Biochemist: The target is a transcriptional regulator-like protein from Ignicoccus.

Target sequence: MLLRPHCEVAASEVLPSIRAAVVYYLSKHYNLSNYVIAKKIGTTASTVSNYLKDKRSKWDKVNEILNDPEASKLVKLMAKLIAEDKATPEDLSYLMCKTCRTLMRKWQKATCLPIPSF

Starting nanobody, numbered sequentially: QVQLQESGGGLVAAGGSLRLSCAASGNGSKFFLMGWYRQAPGKERELVASILLSGYAEYADSVKGRFTISRDNAKNTVYLAMASLKPEDTAVYYCAAETGATLPAALYYDDEPEYWGQGTQVTVSS

Modelled complex:
């Protein structure tokens, strides 16, 4: 039995993939270095490097996000705000949450479906 | 509970202007995204403009340069200034808002706005 609420599933499985997709788009589309990305999002260059490392399972999720019509729009918006120094913590938190909800629905995670009433 | 009240619609000649307003009320909610959608007869509802809490706005291509969205966070009110109106802009305009991640994801699993107004008619005559 798993004592894992849906928020823990999102934290462990979905949110890291979204962060990786945003970092990837900043690196490839905006041509930002790991150091610049790290400064803009408030983390370390090593953390950025870890998001960009090619791991099969992570890359499959990132590619799926960037090819999804709805999720990719949100990721691109977050990247644009970050690249242009217009990002605020409140806007990014909201956009991350919205992207997560979109992906949990599309990926049909057991914890994303409505829990039956007991 | 959250209620959205639109005002400012009406009949206007082509090339004219209108300003829509939408006041949000309810349990002290913070509205991270507010926006305007429209639905013309026989068409699907489409996004017109949206605005983040910070004031960052996005527009449908069909209205860029003619419409301006703005918000007053102290009043929880969003505005749509519409200029250079065309007959194609004729539609029912709906205010929409989202409070963000205040609800558990398990209870909310679609990506449509949480709250909608009743709509206000905008008719642009030629």
């Amino acid at each position: 039995m798993l004592l894992r609420p849906h928020c823990e599933v999102a934290a462990s499985e979905v949110l890291p993939s979204i962060r990786a997709a945003v970092v990837y788009y900043l690196s490839k589309h905006y041509n930002l270095s790991n150091y610049v990305i790290a400064k803009k999002i408030g983390t370390t260059a090593s953390t950025v490097s870890n998001y960009l490392k090619d791991k099969r399972s992570k890359w499959d999720k990132v590619n799926e996000i960037l090819n999804d019509p709805e999720a990719s729009k949100l990721v691109k918006l977050m990247a644009k705000l970050i690249a242009e120094d217009k990002a605020t913590p409140e806007d990014l938190s909201y956009l991350m949450c919205k992207t997560c909800r979109t992906l949990m629905r599309k990926w049909q995670k057991a914890t994303c479906l409505p829990i039956p009433s007991f | 509970q959250v209620q959205l009240q639109e005002s400012g619609g009406g009949l206007v000649a082509a090339g004219g202007s209108l300003r829509l307003s939408c006041a949000a009320s309810g349990n002290g909610s913070k509205f991270f995204l507010m926006g305007w959608y429209r639905q013309a007869p026989g068409k699907e509802r489409e996004l017109v403009a949206s605005i983040l809490l910070s004031g960052y706005a996005e527009y449908a291509d069909s209205v860029k340069g003619r419409f301006t969205i703005s918000r007053d966070n102290a009043k929880n009110t969003v505005y749509l200034a519409m200029a250079s109106l065309k007959p194609e802009d004729t539609a029912v305009y709906y205010c929409a808002a989202e409070t963000g991640a205040t609800l558990p994801a398990a209870l909310y699993y679609d990506d449509e706005p949480e709250y909608w107004g009743q709509g206000t008619q905008v008719t642009v005559s030629s």

Structural biologist: The structures and binding effects we discuss are all computed, not measured.

Biochemist: What does L33W/P113Q do to the starting nanobody?

Structural biologist: It is predicted to stabilize the complex greatly, and becomes the template for further mutations. In CDR1, Trp33 lies against target Tyr94 as leucine did, perhaps gaining from its broader ring. Position 113 has no lasting contact either way. The binder also shifts, bringing its Leu103 and Ala106 against target Cys97, and neither mutation can take sole credit.

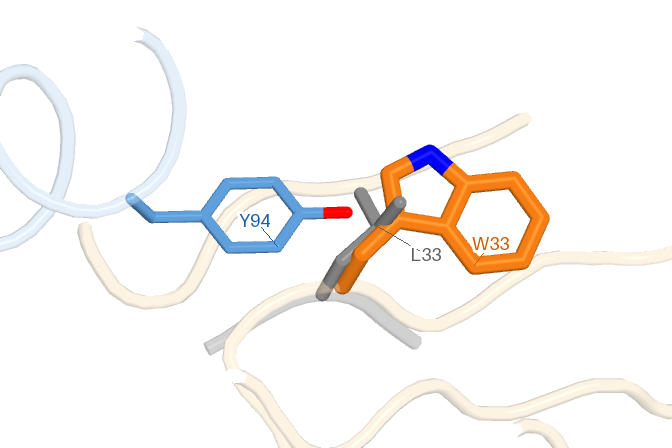
L33W beside target Tyr94, with the old side chain gray, the new one orange and target residues blue. In every panel, a dashed line is a polar contact in that particular model; the text counts only contacts that most of the models share.

Biochemist: What about E98I/A101M, in CDR3?

Structural biologist: Predicted binding is much weaker. In the template, binder Glu98 hydrogen-bonds to target Tyr94 and forms a salt bridge with target Lys98, while binder Ala101 only grazes target Cys97. Isoleucine can make neither polar interaction, a plausible cause, though the mutant has no reliable bound structure to inspect.

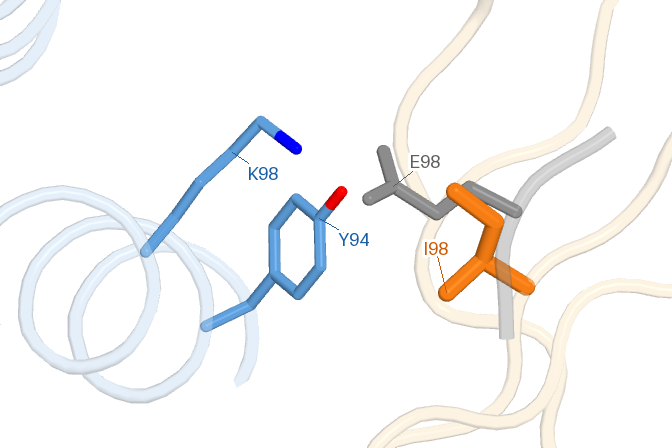
E98I with target Tyr94 and Lys98.

Biochemist: And L53N/Y56K, in CDR2?

Structural biologist: It is predicted to destabilize the complex severely, leaving the binder's placement uncertain. The template's Leu53 rests on target Glu90, and its Tyr56 contacts target Lys80, Leu81 and Lys86. Both mutations sacrifice nonpolar surface, and the two target lysines might repel the new one.

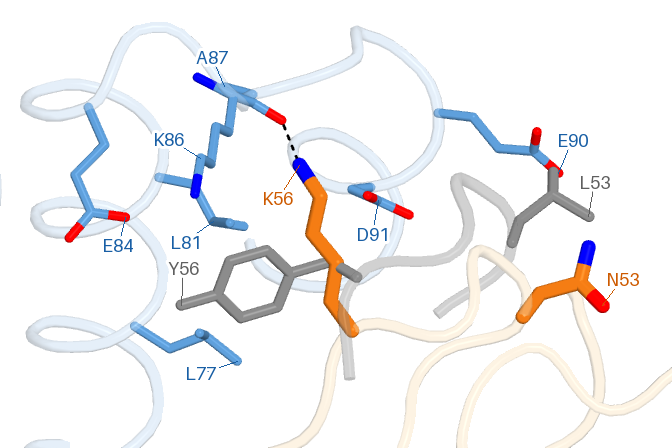
L53N/Y56K with target residues including Leu81, Lys86, Glu90 and Asp91.

Biochemist: How does L107I/E112D fare?

Structural biologist: Predicted binding is about the same, so the template stays. Position 107 loses contact with target Cys7, and the shorter Asp112 gives up glutamate's salt bridges to target Lys98 and Arg101. Those interactions apparently contribute little overall.

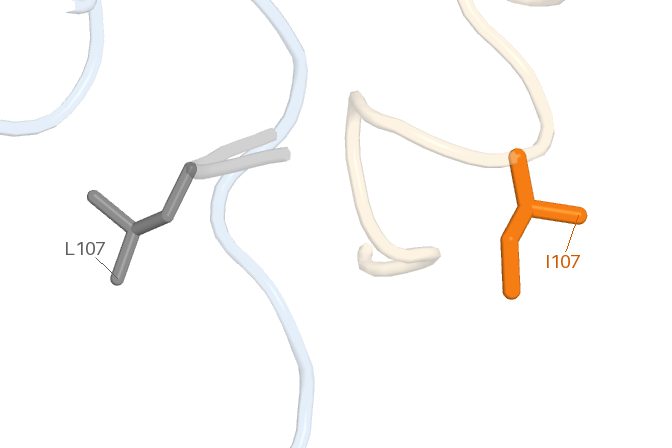
L107I, with the old binder superimposed on the new pose.

Biochemist: What happens with L52Y/D111S?

Structural biologist: This design has far weaker predicted binding. Binder Leu52 sits against target Asp91 and Tyr94; tyrosine keeps Tyr94 but trades Asp91 for Leu77, and binder Tyr56 loses target Lys86. The ring may be too bulky here. Binder Asp111 only brushed target Arg101, though its replacement could contribute.

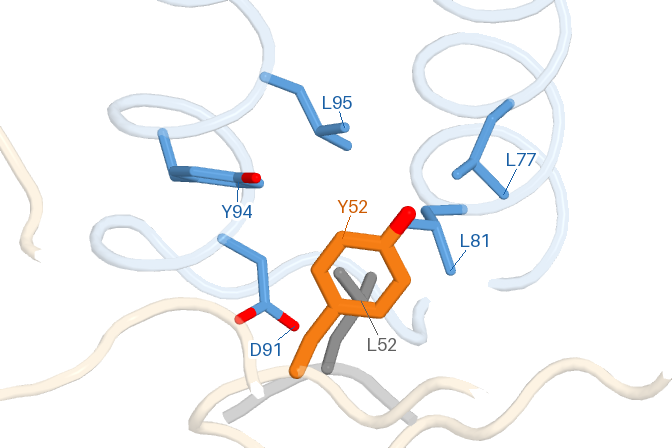
L52Y among target Leu77, Leu81, Asp91, Tyr94 and Leu95.

Biochemist: What is the effect of Y56F/G100S?

Structural biologist: Predicted stability is essentially unchanged, and neither mutation is kept. Phe56 loses the hydrogen bond to target Lys80 but nestles against that residue, Leu77, Leu81 and Lys86, suggesting that the ring matters more than the hydroxyl. Binder Ser100 finds no steady partner.

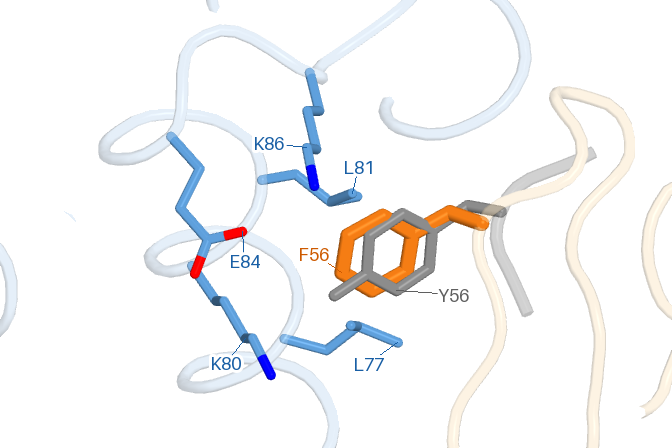
Y56F with target Leu77, Lys80, Leu81 and Lys86.

Biochemist: And L53D/A105G?

Structural biologist: Predicted binding is weaker. Asp53 keeps leucine's backbone hydrogen bond to target Asp91, but puts a negative charge beside both that residue and Glu90, probably causing repulsion. Position 105 stays off the target, although CDR3 loses contacts elsewhere with target Cys97 and Lys98.

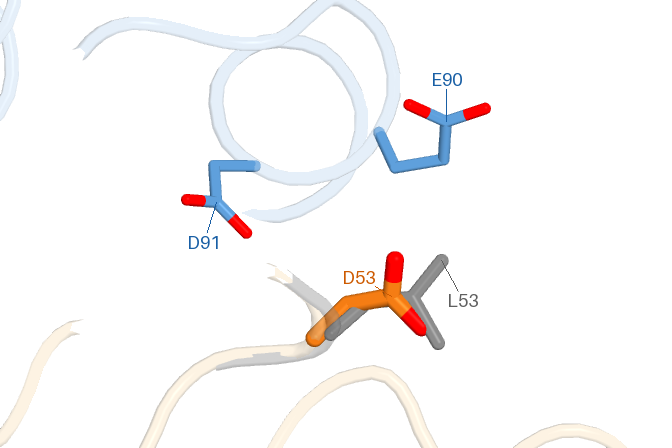
L53D beside target Glu90 and Asp91.

Biochemist: What comes of L103V/E112L?

Structural biologist: It is predicted to stabilize the complex, and becomes the template. Leu112 exchanges glutamate's salt bridges for packing against target Tyr94, Cys97, Lys98 and Arg101. Lysine and arginine have long hydrocarbon stems, so a nonpolar neighbor can suit them. That may explain the gain, but the binder also shifts, and Val103 gives up leucine's contacts with target Met96 and Cys97.

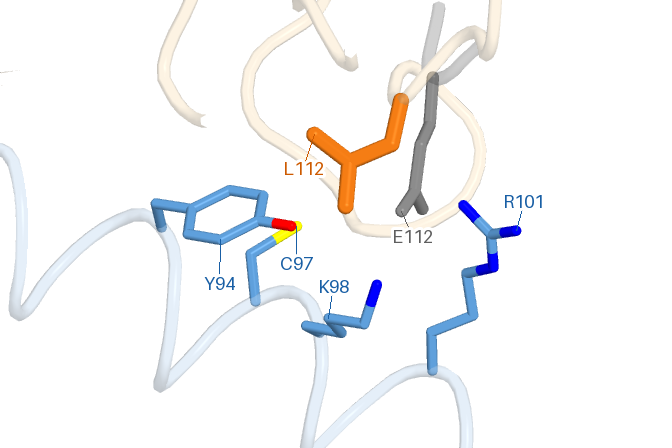
E112L with target Tyr94, Cys97, Lys98 and Arg101.

Biochemist: How does F32I/D111E compare with that template?

Structural biologist: Predicted binding is much weaker. Ile32 touches target Tyr94 as phenylalanine did and adds Glu90, while position 111 has no regular partner either way. Binder Ser54 loses its backbone hydrogen bond to target Asp91, which may matter, but the contacts do not clearly explain so large a drop.

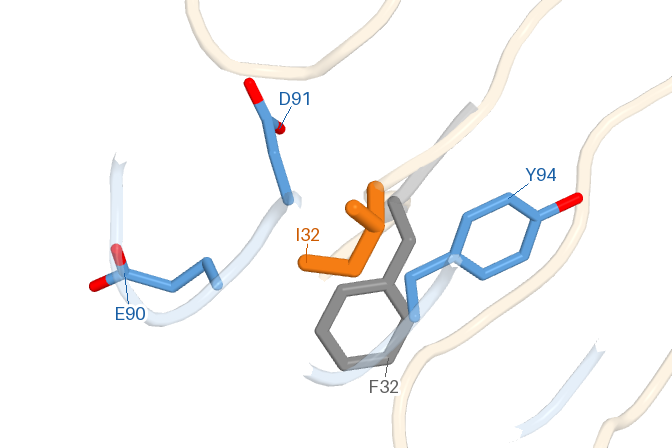
F32I with target Glu90, Asp91 and Tyr94.

Biochemist: What about E58Q/G100M?

Structural biologist: Predicted binding is stronger, and both mutations join the template. Met100 lies across target Ser93, Tyr94 and Cys97, where glycine made no persistent contact. Gln58 settles against target Leu77, which glutamate hardly reached, and the binder repositions. Either mutation could help by burying more surface.

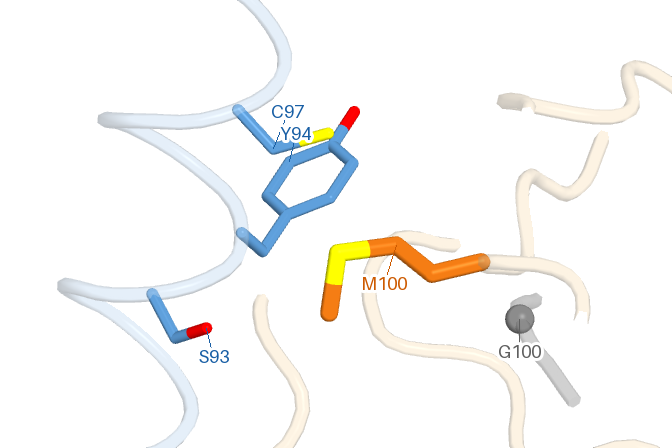
G100M with target Ser93, Tyr94 and Cys97.

Biochemist: And E98K/L112W?

Structural biologist: The pair is predicted to destabilize the complex greatly, and no dependable binding arrangement emerges. Lysine replaces the binder's salt-bridge partner for target Lys98 with a like charge, and tryptophan may overfill the space Leu112 occupied. Either could be responsible.

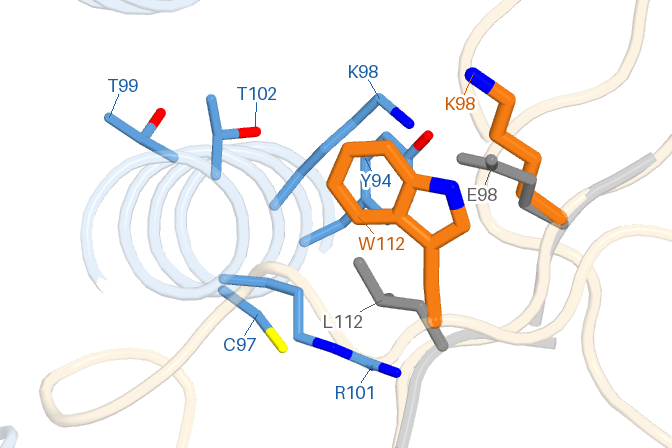
E98K/L112W superimposed on the template's pose, near target Tyr94, Cys97, Lys98 and Arg101.

Biochemist: What does S54R/Y109F do?

Structural biologist: It makes predicted binding far weaker. Binder Ser54 hydrogen-bonds to target Asp91 through both backbone and side chain. Arginine touches target Thr88 and Asp91 but keeps only the backbone bond, while binder Phe109 merely skims target Cys112 and Pro114. A small, well-placed hydroxyl seems more useful here than an opposite charge.

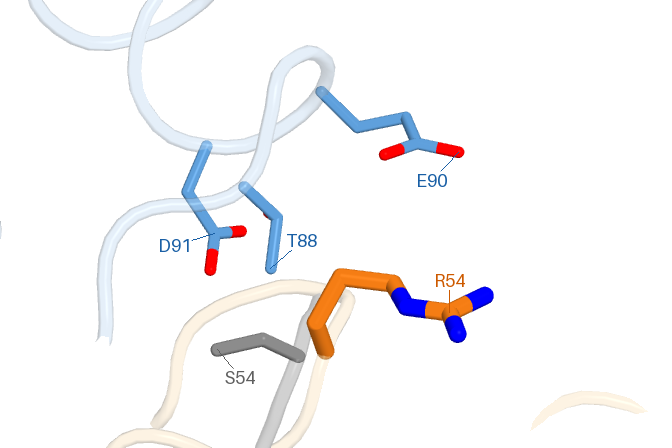
S54R with target Thr88, Glu90 and Asp91.

Biochemist: How about A106G/D110G?

Structural biologist: Predicted binding holds about level, and the template is unchanged. Position 106 has no steady contact before or after, and position 110 only grazes target Cys97, so there seems little to lose.

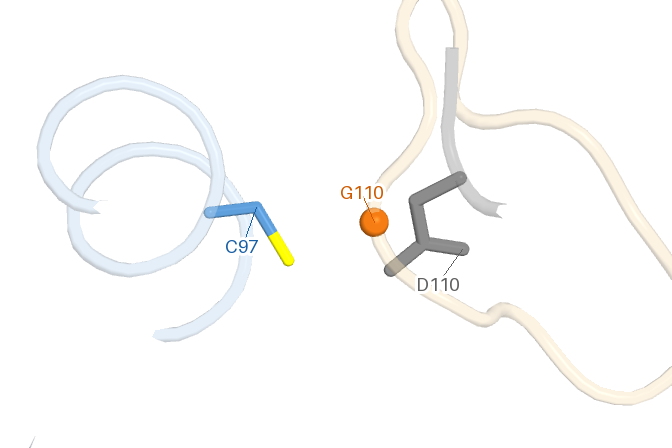
D110G near target Cys97.

Biochemist: What is the outcome for S54Y/E98M?

Structural biologist: It is predicted to destabilize the complex sharply, with no trustworthy placement of the binder. The mutations remove both the serine that bonds to target Asp91 and the carboxylate that engages target Tyr94 and Lys98. Losing these polar anchors is the likely cause, though their shares cannot be separated.

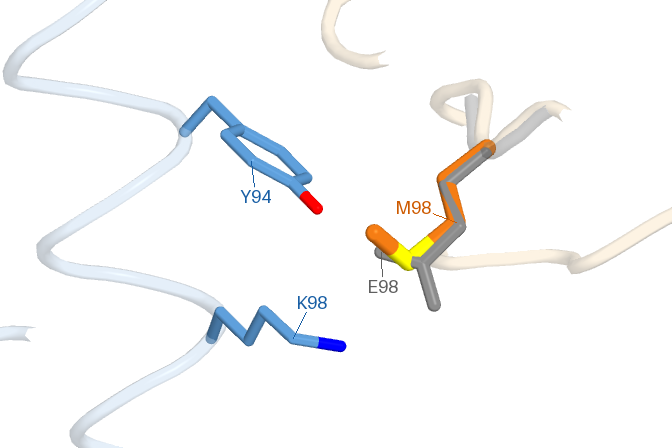
E98M superimposed on the template's pose, with target Tyr94 and Lys98.

Biochemist: And S29L/D110G?

Structural biologist: Predicted stability is much the same, so neither is adopted. Position 29 does not engage the target as serine or leucine, and binder Gly110 again just brushes target Cys97. Both designs with D110G suggest that this aspartate is dispensable.

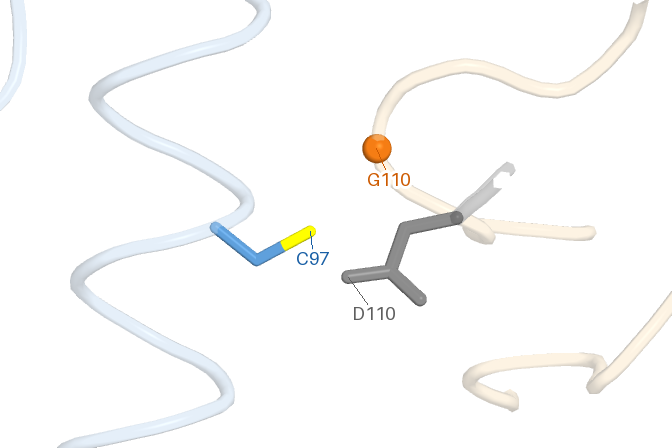
D110G beside target Cys97.

Biochemist: What happens with L52M/L53A?

Structural biologist: Predicted binding is much weaker. Met52 keeps target Asp91 and Leu95 but loses Tyr94. Ala53 scarcely reaches target Glu90 and Asp91, and its backbone hydrogen bond is gone. The binder shifts, and a new salt bridge from its Lys30 to target Glu90 apparently cannot make up for the looser CDR2 fit.

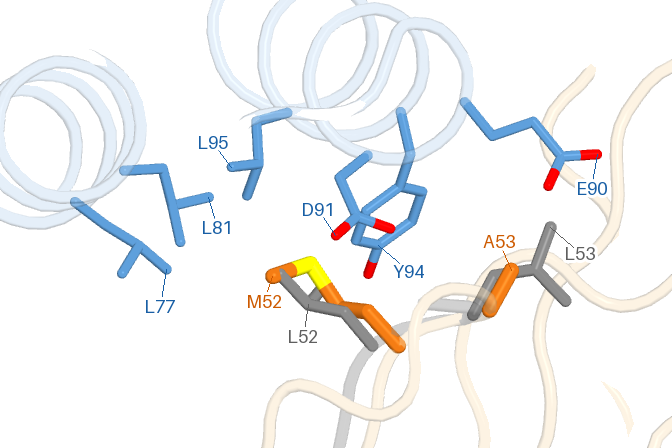
L52M/L53A with target residues including Glu90, Asp91, Tyr94 and Leu95.

Biochemist: Which design is best overall?

Structural biologist: The one carrying L33W/E58Q/G100M/L103V/E112L/P113Q. Its interface is confidently modelled, and its predicted binding is far stronger than the starting nanobody's.

Final sequence: QVQLQESGGGLVAAGGSLRLSCAASGNGSKFFWMGWYRQAPGKERELVASILLSGYAQYADSVKGRFTISRDNAKNTVYLAMASLKPEDTAVYYCAAETMATVPAALYYDDLQEYWGQGTQVTVSS

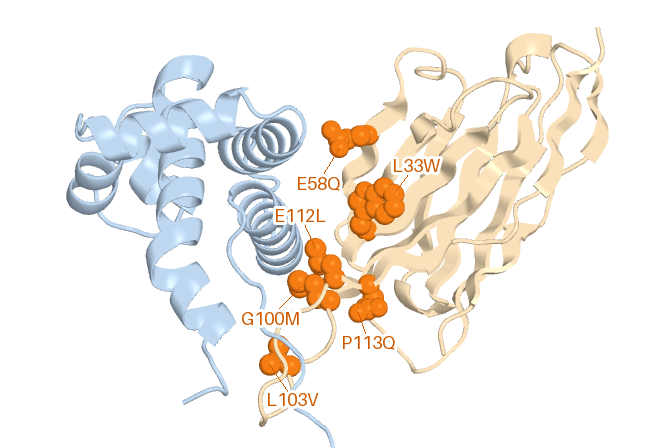
The final complex, with the target pale blue, the binder pale orange and side chains that differ from the start as orange spheres.

Biochemist: So what does this target want from a binder?

Structural biologist: The predictions favor nonpolar coverage of the helical surface around target Tyr94: aromatic rings at binder positions 32 and 33, leucine at 52 and 112, and methionine at 100. Nearby, they favor binder Leu53 against target Glu90, a ring at 56 against target Leu77, Leu81 and Lys86, and perhaps neutral glutamine at 58. They also favor keeping two polar anchors: binder Ser54 for target Asp91, and binder Glu98 for target Tyr94 and Lys98.

Because the mutations come in pairs, these single-residue preferences are inferences. With that caution, the predictions argue against negative charge at binder position 53, lysine at 56, bulky residues at 54, and replacing Phe32, Leu52, Leu53 or Glu98. They favor adding packing at the edges of this core while leaving its close fit intact.